Client: The target is a bacterial transcriptional regulator of the XRE family.

Target sequence: MAAHPRTYSRATREALVLMGGKIRLARKQRKMSEADLAARIGIARSTLQLIEKGSPKAEIGLVFEAAHLVGIPLFVAEPSTLAAQIARIEDQLALLPHSIRRPRTEVKDDF

Starting minibinder sequence: SEAAERLARYMMESIERSRRRDGDQGDPPARVERSFAAQLAQSDPEKLREALRVVEAAEGDDSAMQTALDKMFIILNT

A model of the two together, with the target as the first chain:
Amino acid sequence: MAAHPRTYSRATREALVLMGGKIRLARKQRKMSEADLAARIGIARSTLQLIEKGSPKAEIGLVFEAAHLVGIPLFVAEPSTLAAQIARIEDQLALLPHSIRRPRTEVKDDF
Amino acid sequence: SEAAERLARYMMESIERSRRRDGDQGDPPARVERSFAAQLAQSDPEKLREALRVVEAAEGDDSAMQTALDKMFIILNT
């Protein structure tokens, strides 16, 4: 773990939160669990949770890799504010299941 | 753009530094680097040059590099 927290202005924190939300949204849209994506990156599930929350404790290189793996662009300058973009992502997430592996029947029914 | 290509190189180095996978898994690194460079090349050239200056100033210091890449991310997303 890097012991040094990254410098974080408000803009930096909002950009990380926005990117984390986009990663979470894309992951759910691809029907991937947190464990699935974390395994693809080669990190612990808890580390992916930090990335998706936009935590400055997550190393930026892991954010770059996660975005690439779920197929979302990293550099998109939109006219709306970062806060407005975050709100839109949160609205989209609210329309999706909280967890991708909601049923825990232990029967393999993920076809 | 030369600045986009250099920044993409720094991004790839950050990825490799952050993970412990031996050997390449998934897309070839050169393809990933070109994808980042293509995305960066769509940015304002002045912002690219500013981002490059910030990132190059952090070369050789892994902790400073993470901060610099955060700044690049903000410069290019605003």

Consultant: Every structure and binding change here is computed rather than measured.

Client: The first step mutates binder Phe36 to Val. What does the phenylalanine touch, and what happens?

Consultant: It rests against target Phe64, His68 and Leu74. The variant is predicted to bind far more weakly, with no reliable placement on the target. Valine is probably too short to span that patch.

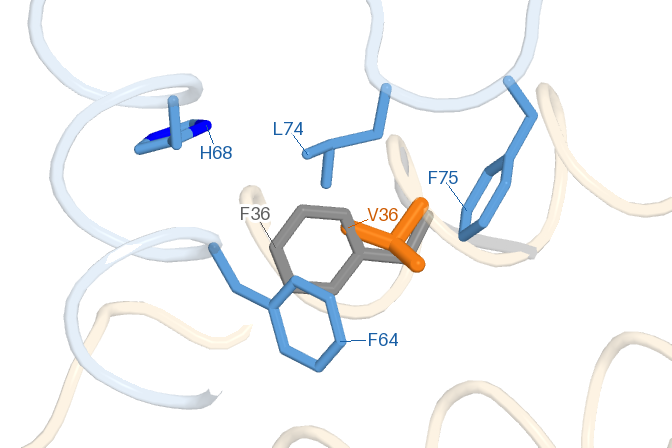
Phe36 to Val, overlaid on the earlier pose, with the old side chain gray, the new one orange, and target Phe64, His68 and Leu74 blue. These views use one predicted model apiece and draw its polar contacts as dashes; the text goes by what most predictions agree on, which may be fewer bonds.

Client: What about Phe36 to Leu, Leu40 to Tyr and Ile74 to Ser in the binder?

Consultant: Besides the Phe36 patch, this involves Leu40's contact with target Phe75 and Ile74's with target Ala11 and Thr12. The modelled interaction gets much weaker, and the pose is uncertain. Several hydrophobic contacts change together, so none can take the blame alone.

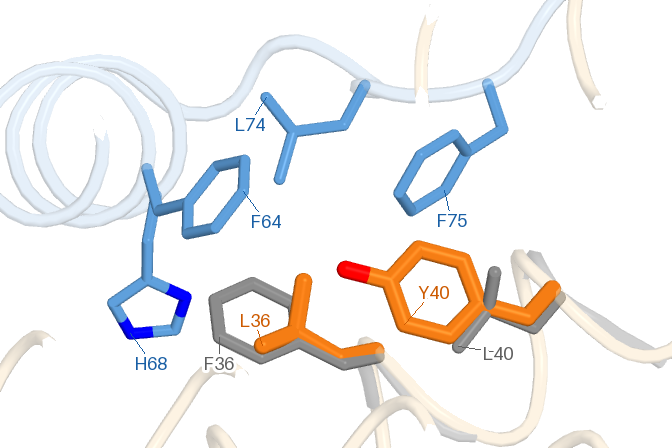
Phe36 to Leu and Leu40 to Tyr, overlaid near target Phe64, His68 and Phe75.

Client: And binder Met72 to Glu?

Consultant: Met72, in helix 4, lies against target Phe64 and Phe75. The variant scores far below the start and has no convincing pose. Burying a charge against aromatic rings is probably costly.

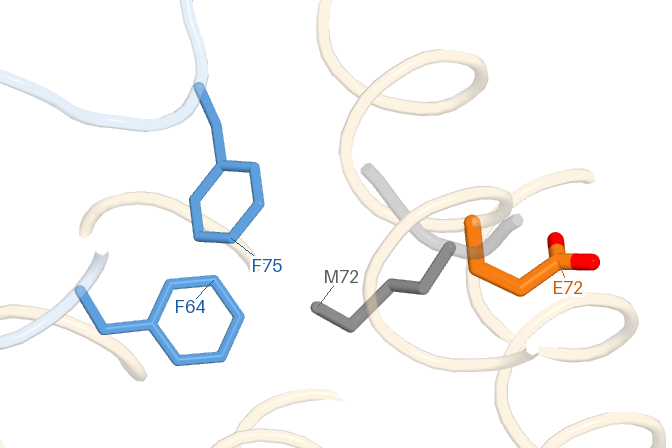
Met72 to Glu, overlaid near target Phe64 and Phe75.

Client: Suppose the binder takes Met11 to Glu, Asp70 to Glu and Asn77 to Met.

Consultant: Met11 touches target Phe64 and Phe75, Asp70 forms a salt bridge with target Arg6, and Asn77 hydrogen-bonds to the target backbone at Leu74 and Val76. This is a far poorer predicted binder, without a dependable pose. Charge beside those rings is again a suspect, though untested alone here.

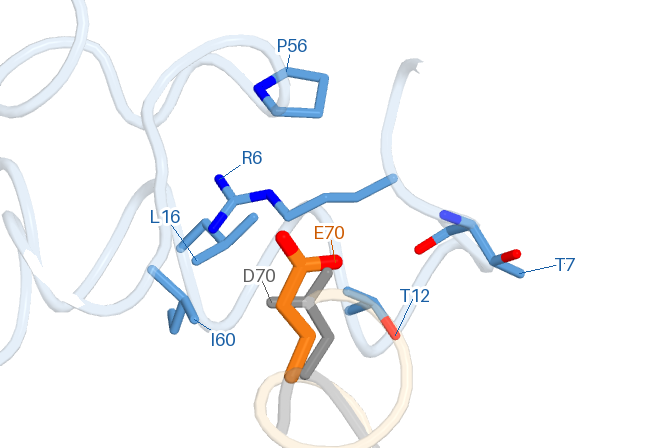
Asp70 to Glu, overlaid near target Arg6, Thr12 and Ile60.

Client: How does binder Phe36 to His fare?

Consultant: It replaces the ring facing target Phe64, His68 and Leu74. Predicted binding is much weaker, and the placement is unresolved. Taken with valine, this suggests the site needs both bulk and hydrophobicity.

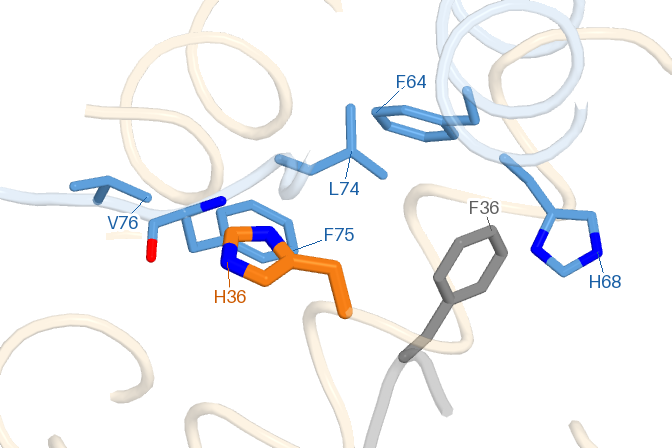
Phe36 to His, overlaid near target Phe64, His68 and Leu74.

Client: What of binder Met11 to Tyr, Ser63 to Gln and Asn77 to Trp?

Consultant: Met11 meets the target's two phenylalanines and Asn77 its backbone, while Ser63 has no stable partner. The combination scores far below the start, which remains the running best. The larger side chains may crowd the interface, but no trustworthy pose is available to confirm that.

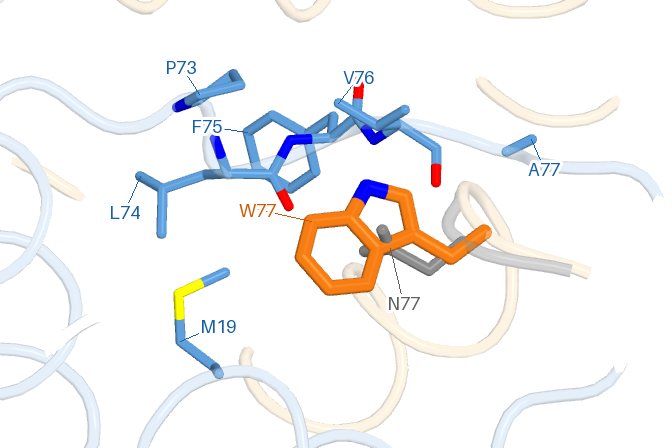
Asn77 to Trp, overlaid near target Leu74, Phe75 and Val76.

Client: And binder Asp24 to Ile?

Consultant: Asp24 sits in a loop, with no lasting target contact. The variant is predicted to bind more tightly and becomes the running best. Ile24 settles against target Gly42, plausibly extending the nonpolar interface. Binder Arg21 gains a salt bridge to target Glu59, although binder Asp22 now lies near that same negative charge and binder Asp27 loses its hydrogen bond to target His68.

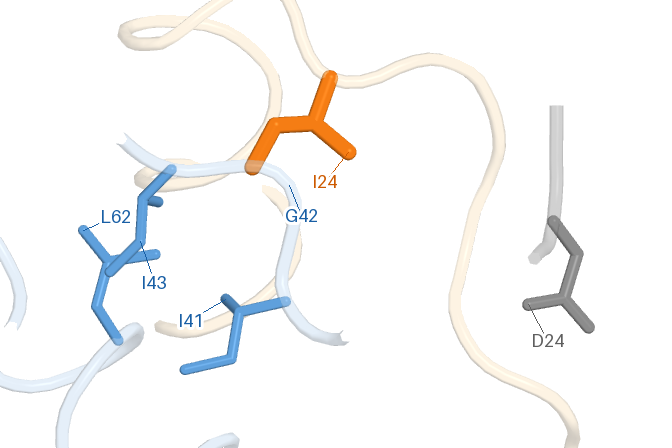
Asp24 to Ile, with the old binder overlaid on the new pose, near target Gly42 and Ile43.

Client: What does binder Leu40 to Ala do?

Consultant: Leu40, in helix 2, leans on target Phe75. This is expected to be a much weaker binder, and its pose is unclear. Alanine probably cannot reach the ring.

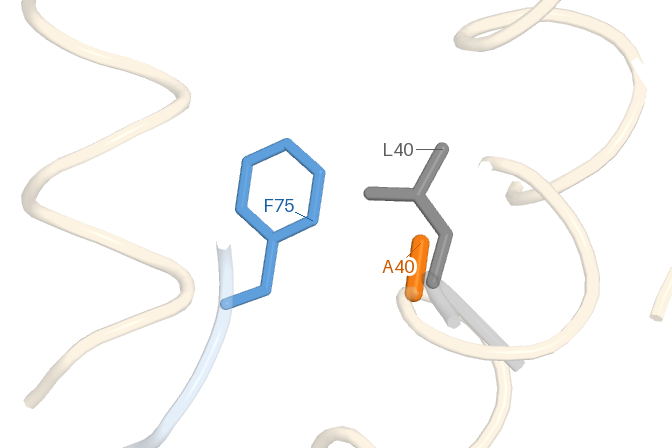
Leu40 to Ala, overlaid near target Phe75.

Client: And binder Asp22 to His?

Consultant: Asp22 is the helix 1 acid near target Glu59. The modelled interaction gets stronger, so His22 joins Ile24 in the running best. Histidine hydrogen-bonds to target Glu59 and touches target Leu62, likely replacing repulsion with attraction.

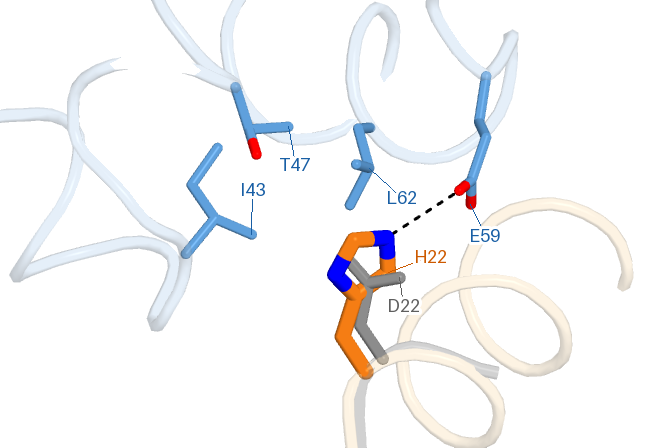
Asp22 to His beside target Glu59 and Leu62.

Client: How about binder Ser63 to Asp?

Consultant: Ser63 now grazes target Arg6. Predicted binding is essentially unchanged, and serine stays. Aspartate also only brushes the arginine, apparently too loosely for the opposite charges to help.

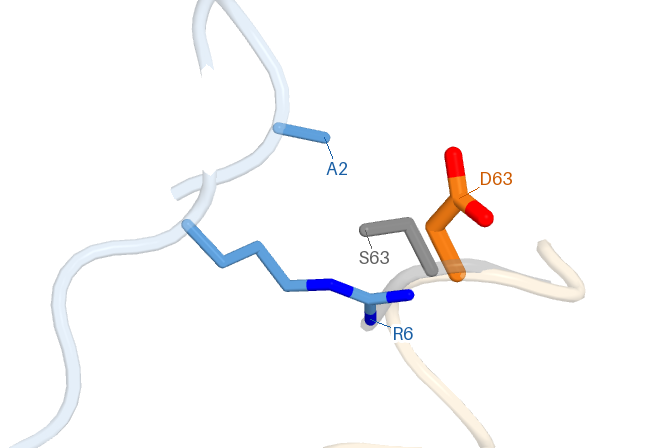
Ser63 to Asp near target Ala2 and Arg6.

Client: What follows from binder His22 to Ala, Ile74 to Met and Asn77 to Ser?

Consultant: His22 engages target Glu59 and Leu62, Ile74 now touches target Ala11, Ala15 and Leu82, and Asn77 hydrogen-bonds with target Leu74, Val76 and Gln85. The variant scores below the running best. Met74 still packs against the target, but Ala22 loses contact and Ser77 only skims it. The missing hydrogen bonds may be responsible, though the mutations cannot be separated.

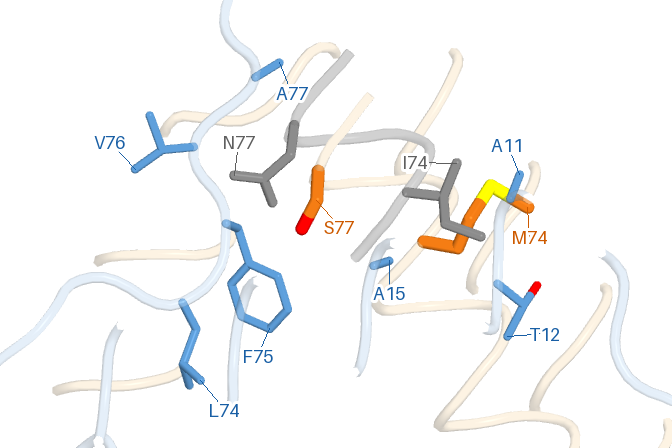
Asn77 to Ser and Ile74 to Met near target Ala11, Ala15, Leu74 and Val76.

Client: And binder Arg19 to Lys, His22 to Arg and Leu76 to His?

Consultant: Arg19 pairs with target Glu65, His22 meets target Glu59 and Leu62, and Leu76 covers target Phe75. The result is a far poorer predicted binder. Yet Lys19 and Arg22 both form salt bridges and His76 still meets the ring, so these contacts do not explain the drop. A few others disappear, including binder Gln66's hydrogen bond to the backbone of target Ile60.

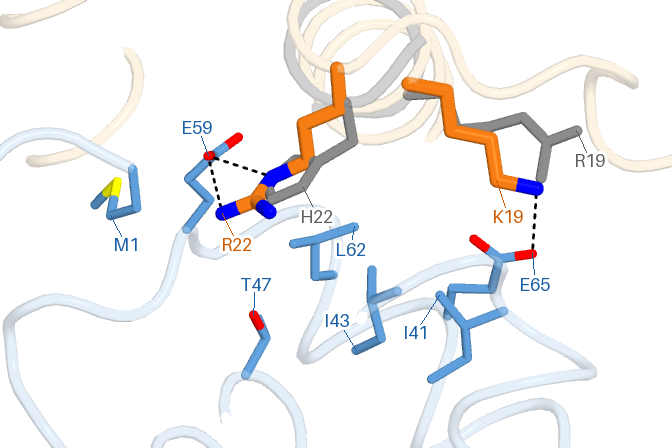
His22 to Arg and Arg19 to Lys near target Glu59, Leu62 and Glu65.

Client: What about binder Thr67 to Leu?

Consultant: Thr67, in helix 4, has no consistent target partner. The variant scores about level with the running best and is set aside. Leucine reaches target Tyr8, but that contact seems to add little.

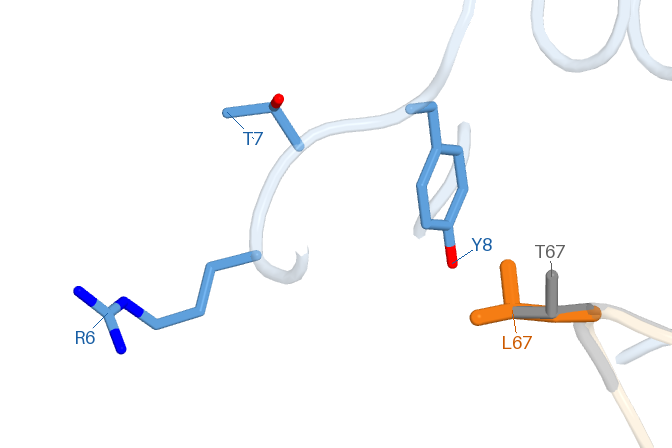
Thr67 to Leu near target Arg6, Thr7 and Tyr8.

Client: And binder Ser43 to Ala?

Consultant: This loop serine just brushes target Phe75. The modelled interaction holds steady, and the running best stands. Alanine makes no regular contact, suggesting a peripheral position.

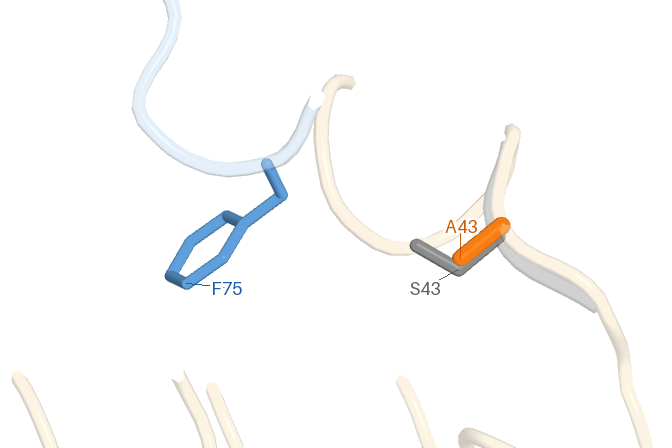
Ser43 to Ala near target Phe75.

Client: How does binder Ile74 to Tyr compare?

Consultant: Ile74 fits against target Ala11, Ala15 and Leu82. The variant is predicted to bind more weakly. Tyrosine trades target Ala15 for Thr12, and neighbouring binder Phe73 loses target Leu18, so the large ring may disturb local packing.

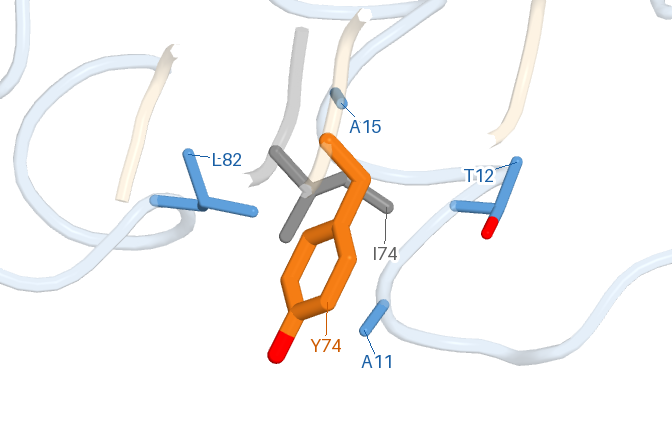
Ile74 to Tyr among target Ala11, Thr12, Ala15 and Leu82.

Client: Suppose the binder takes His22 to Asn, Thr67 to Asn and Asn77 to Trp.

Consultant: His22 contacts target Glu59 and Leu62, Thr67 lacks a partner, and Asn77 bonds with target Leu74, Val76 and Gln85. This is expected to be a weaker binder. Asn22 keeps target Glu59 but loses Leu62, and Asn67 reaches target Arg6 and Thr7. Trp77 spreads over a patch including target Ala15 and Leu18, both of which binder Phe73 loses. The rings may compete, but this step does not isolate that effect.

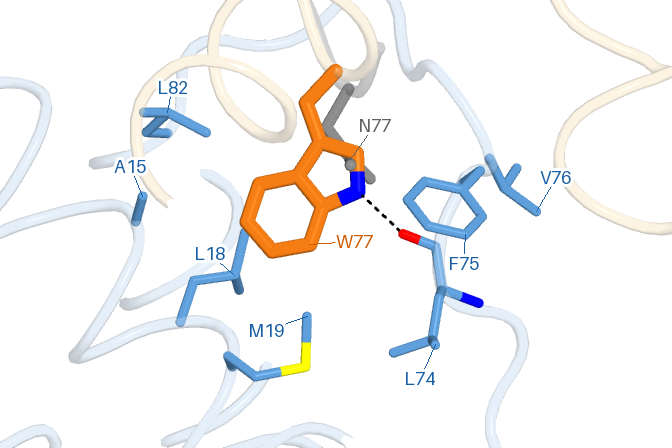
Asn77 to Trp among target Ala15, Leu18, Met19 and Phe75.

Client: What of binder Thr67 to Leu, Asp70 to Ile and Thr78 to Ser?

Consultant: Thr67 is unengaged, Asp70 now rests on target Thr12, and the terminal Thr78 touches target Leu82. The variant is a better predicted binder, and all three mutations carry forward. Ile70 nestles among target Tyr8, Thr12, Leu16 and Ile60, Leu67 meets target Tyr8 and Thr12, and Ser78 makes only glancing contact. Binder Asn77 also rearranges its hydrogen bonds. Since Leu67 alone changes little, filling that largely nonpolar site with Ile70 is a plausible cause, though the other mutations may contribute.

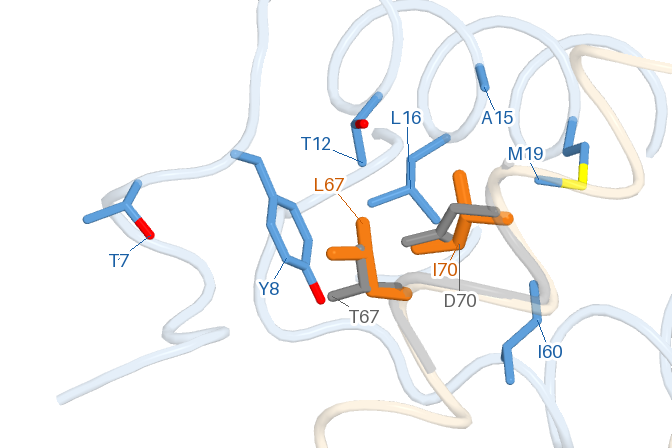
Asp70 to Ile and Thr67 to Leu near target Tyr8, Thr12, Leu16 and Ile60.

Client: And binder Ile15 to Ser?

Consultant: Ile15, in helix 1, lies over target Gly61, Phe64 and Glu65. Predicted binding is about the same, so isoleucine stays. Binder Ser15 and Ser14 both gain hydrogen bonds to the backbone of target Gly61, perhaps offsetting the lost packing.

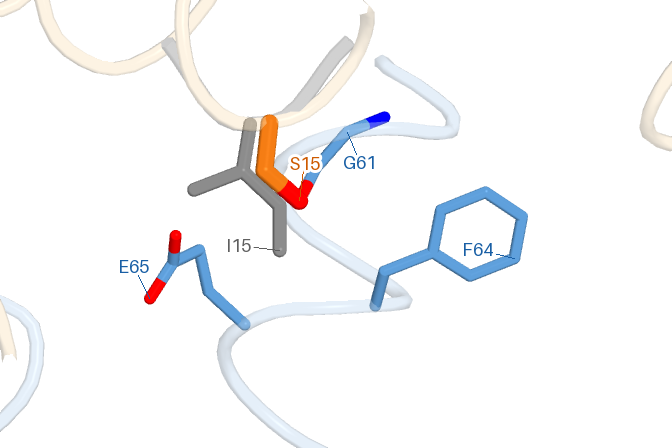
Ile15 to Ser near target Gly61, Phe64 and Glu65.

Client: Which design is best overall?

Consultant: The binder combining Asp22 to His, Asp24 to Ile, Thr67 to Leu, Asp70 to Ile and Thr78 to Ser. It is predicted to bind far more tightly than the start, with a confidently modelled interface.

Its sequence: SEAAERLARYMMESIERSRRRHGIQGDPPARVERSFAAQLAQSDPEKLREALRVVEAAEGDDSAMQLALIKMFIILNS

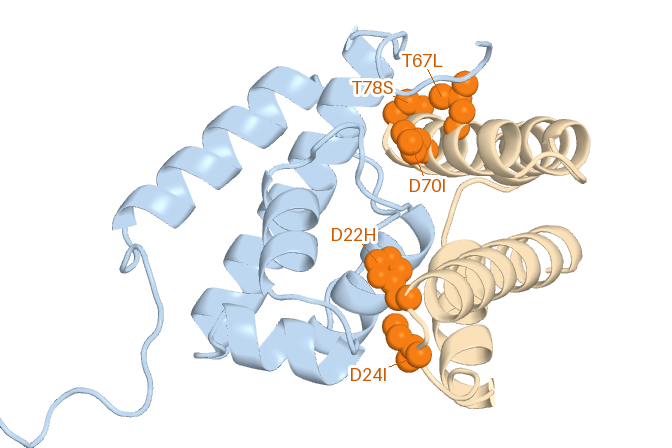
The whole complex, with the target pale blue, the binder pale orange and the mutated side chains as orange spheres.

Client: So what does this target want from a binder?

Consultant: The predictions favor a hydrophobic core around target Phe64 and Phe75, supplied by binder Met11, Phe36, Leu40, Leu69, Met72, Phe73 and Leu76. Single mutations make the clearest case for a large nonpolar ring at 36, enough reach at 40 and no negative charge at 72.

Around that core, they favor binder Arg19, Arg21 and His22 facing target Glu65 and Glu59, and isoleucine at binder position 24. Aliphatic side chains at binder 67 and 70 and a hydrogen-bonding Asn77 also look suitable, though that evidence comes from combined mutations. In the binder, avoid shrinking the core, placing acids beside the target's phenylalanines or Glu59, and flanking Phe73 with bulky rings.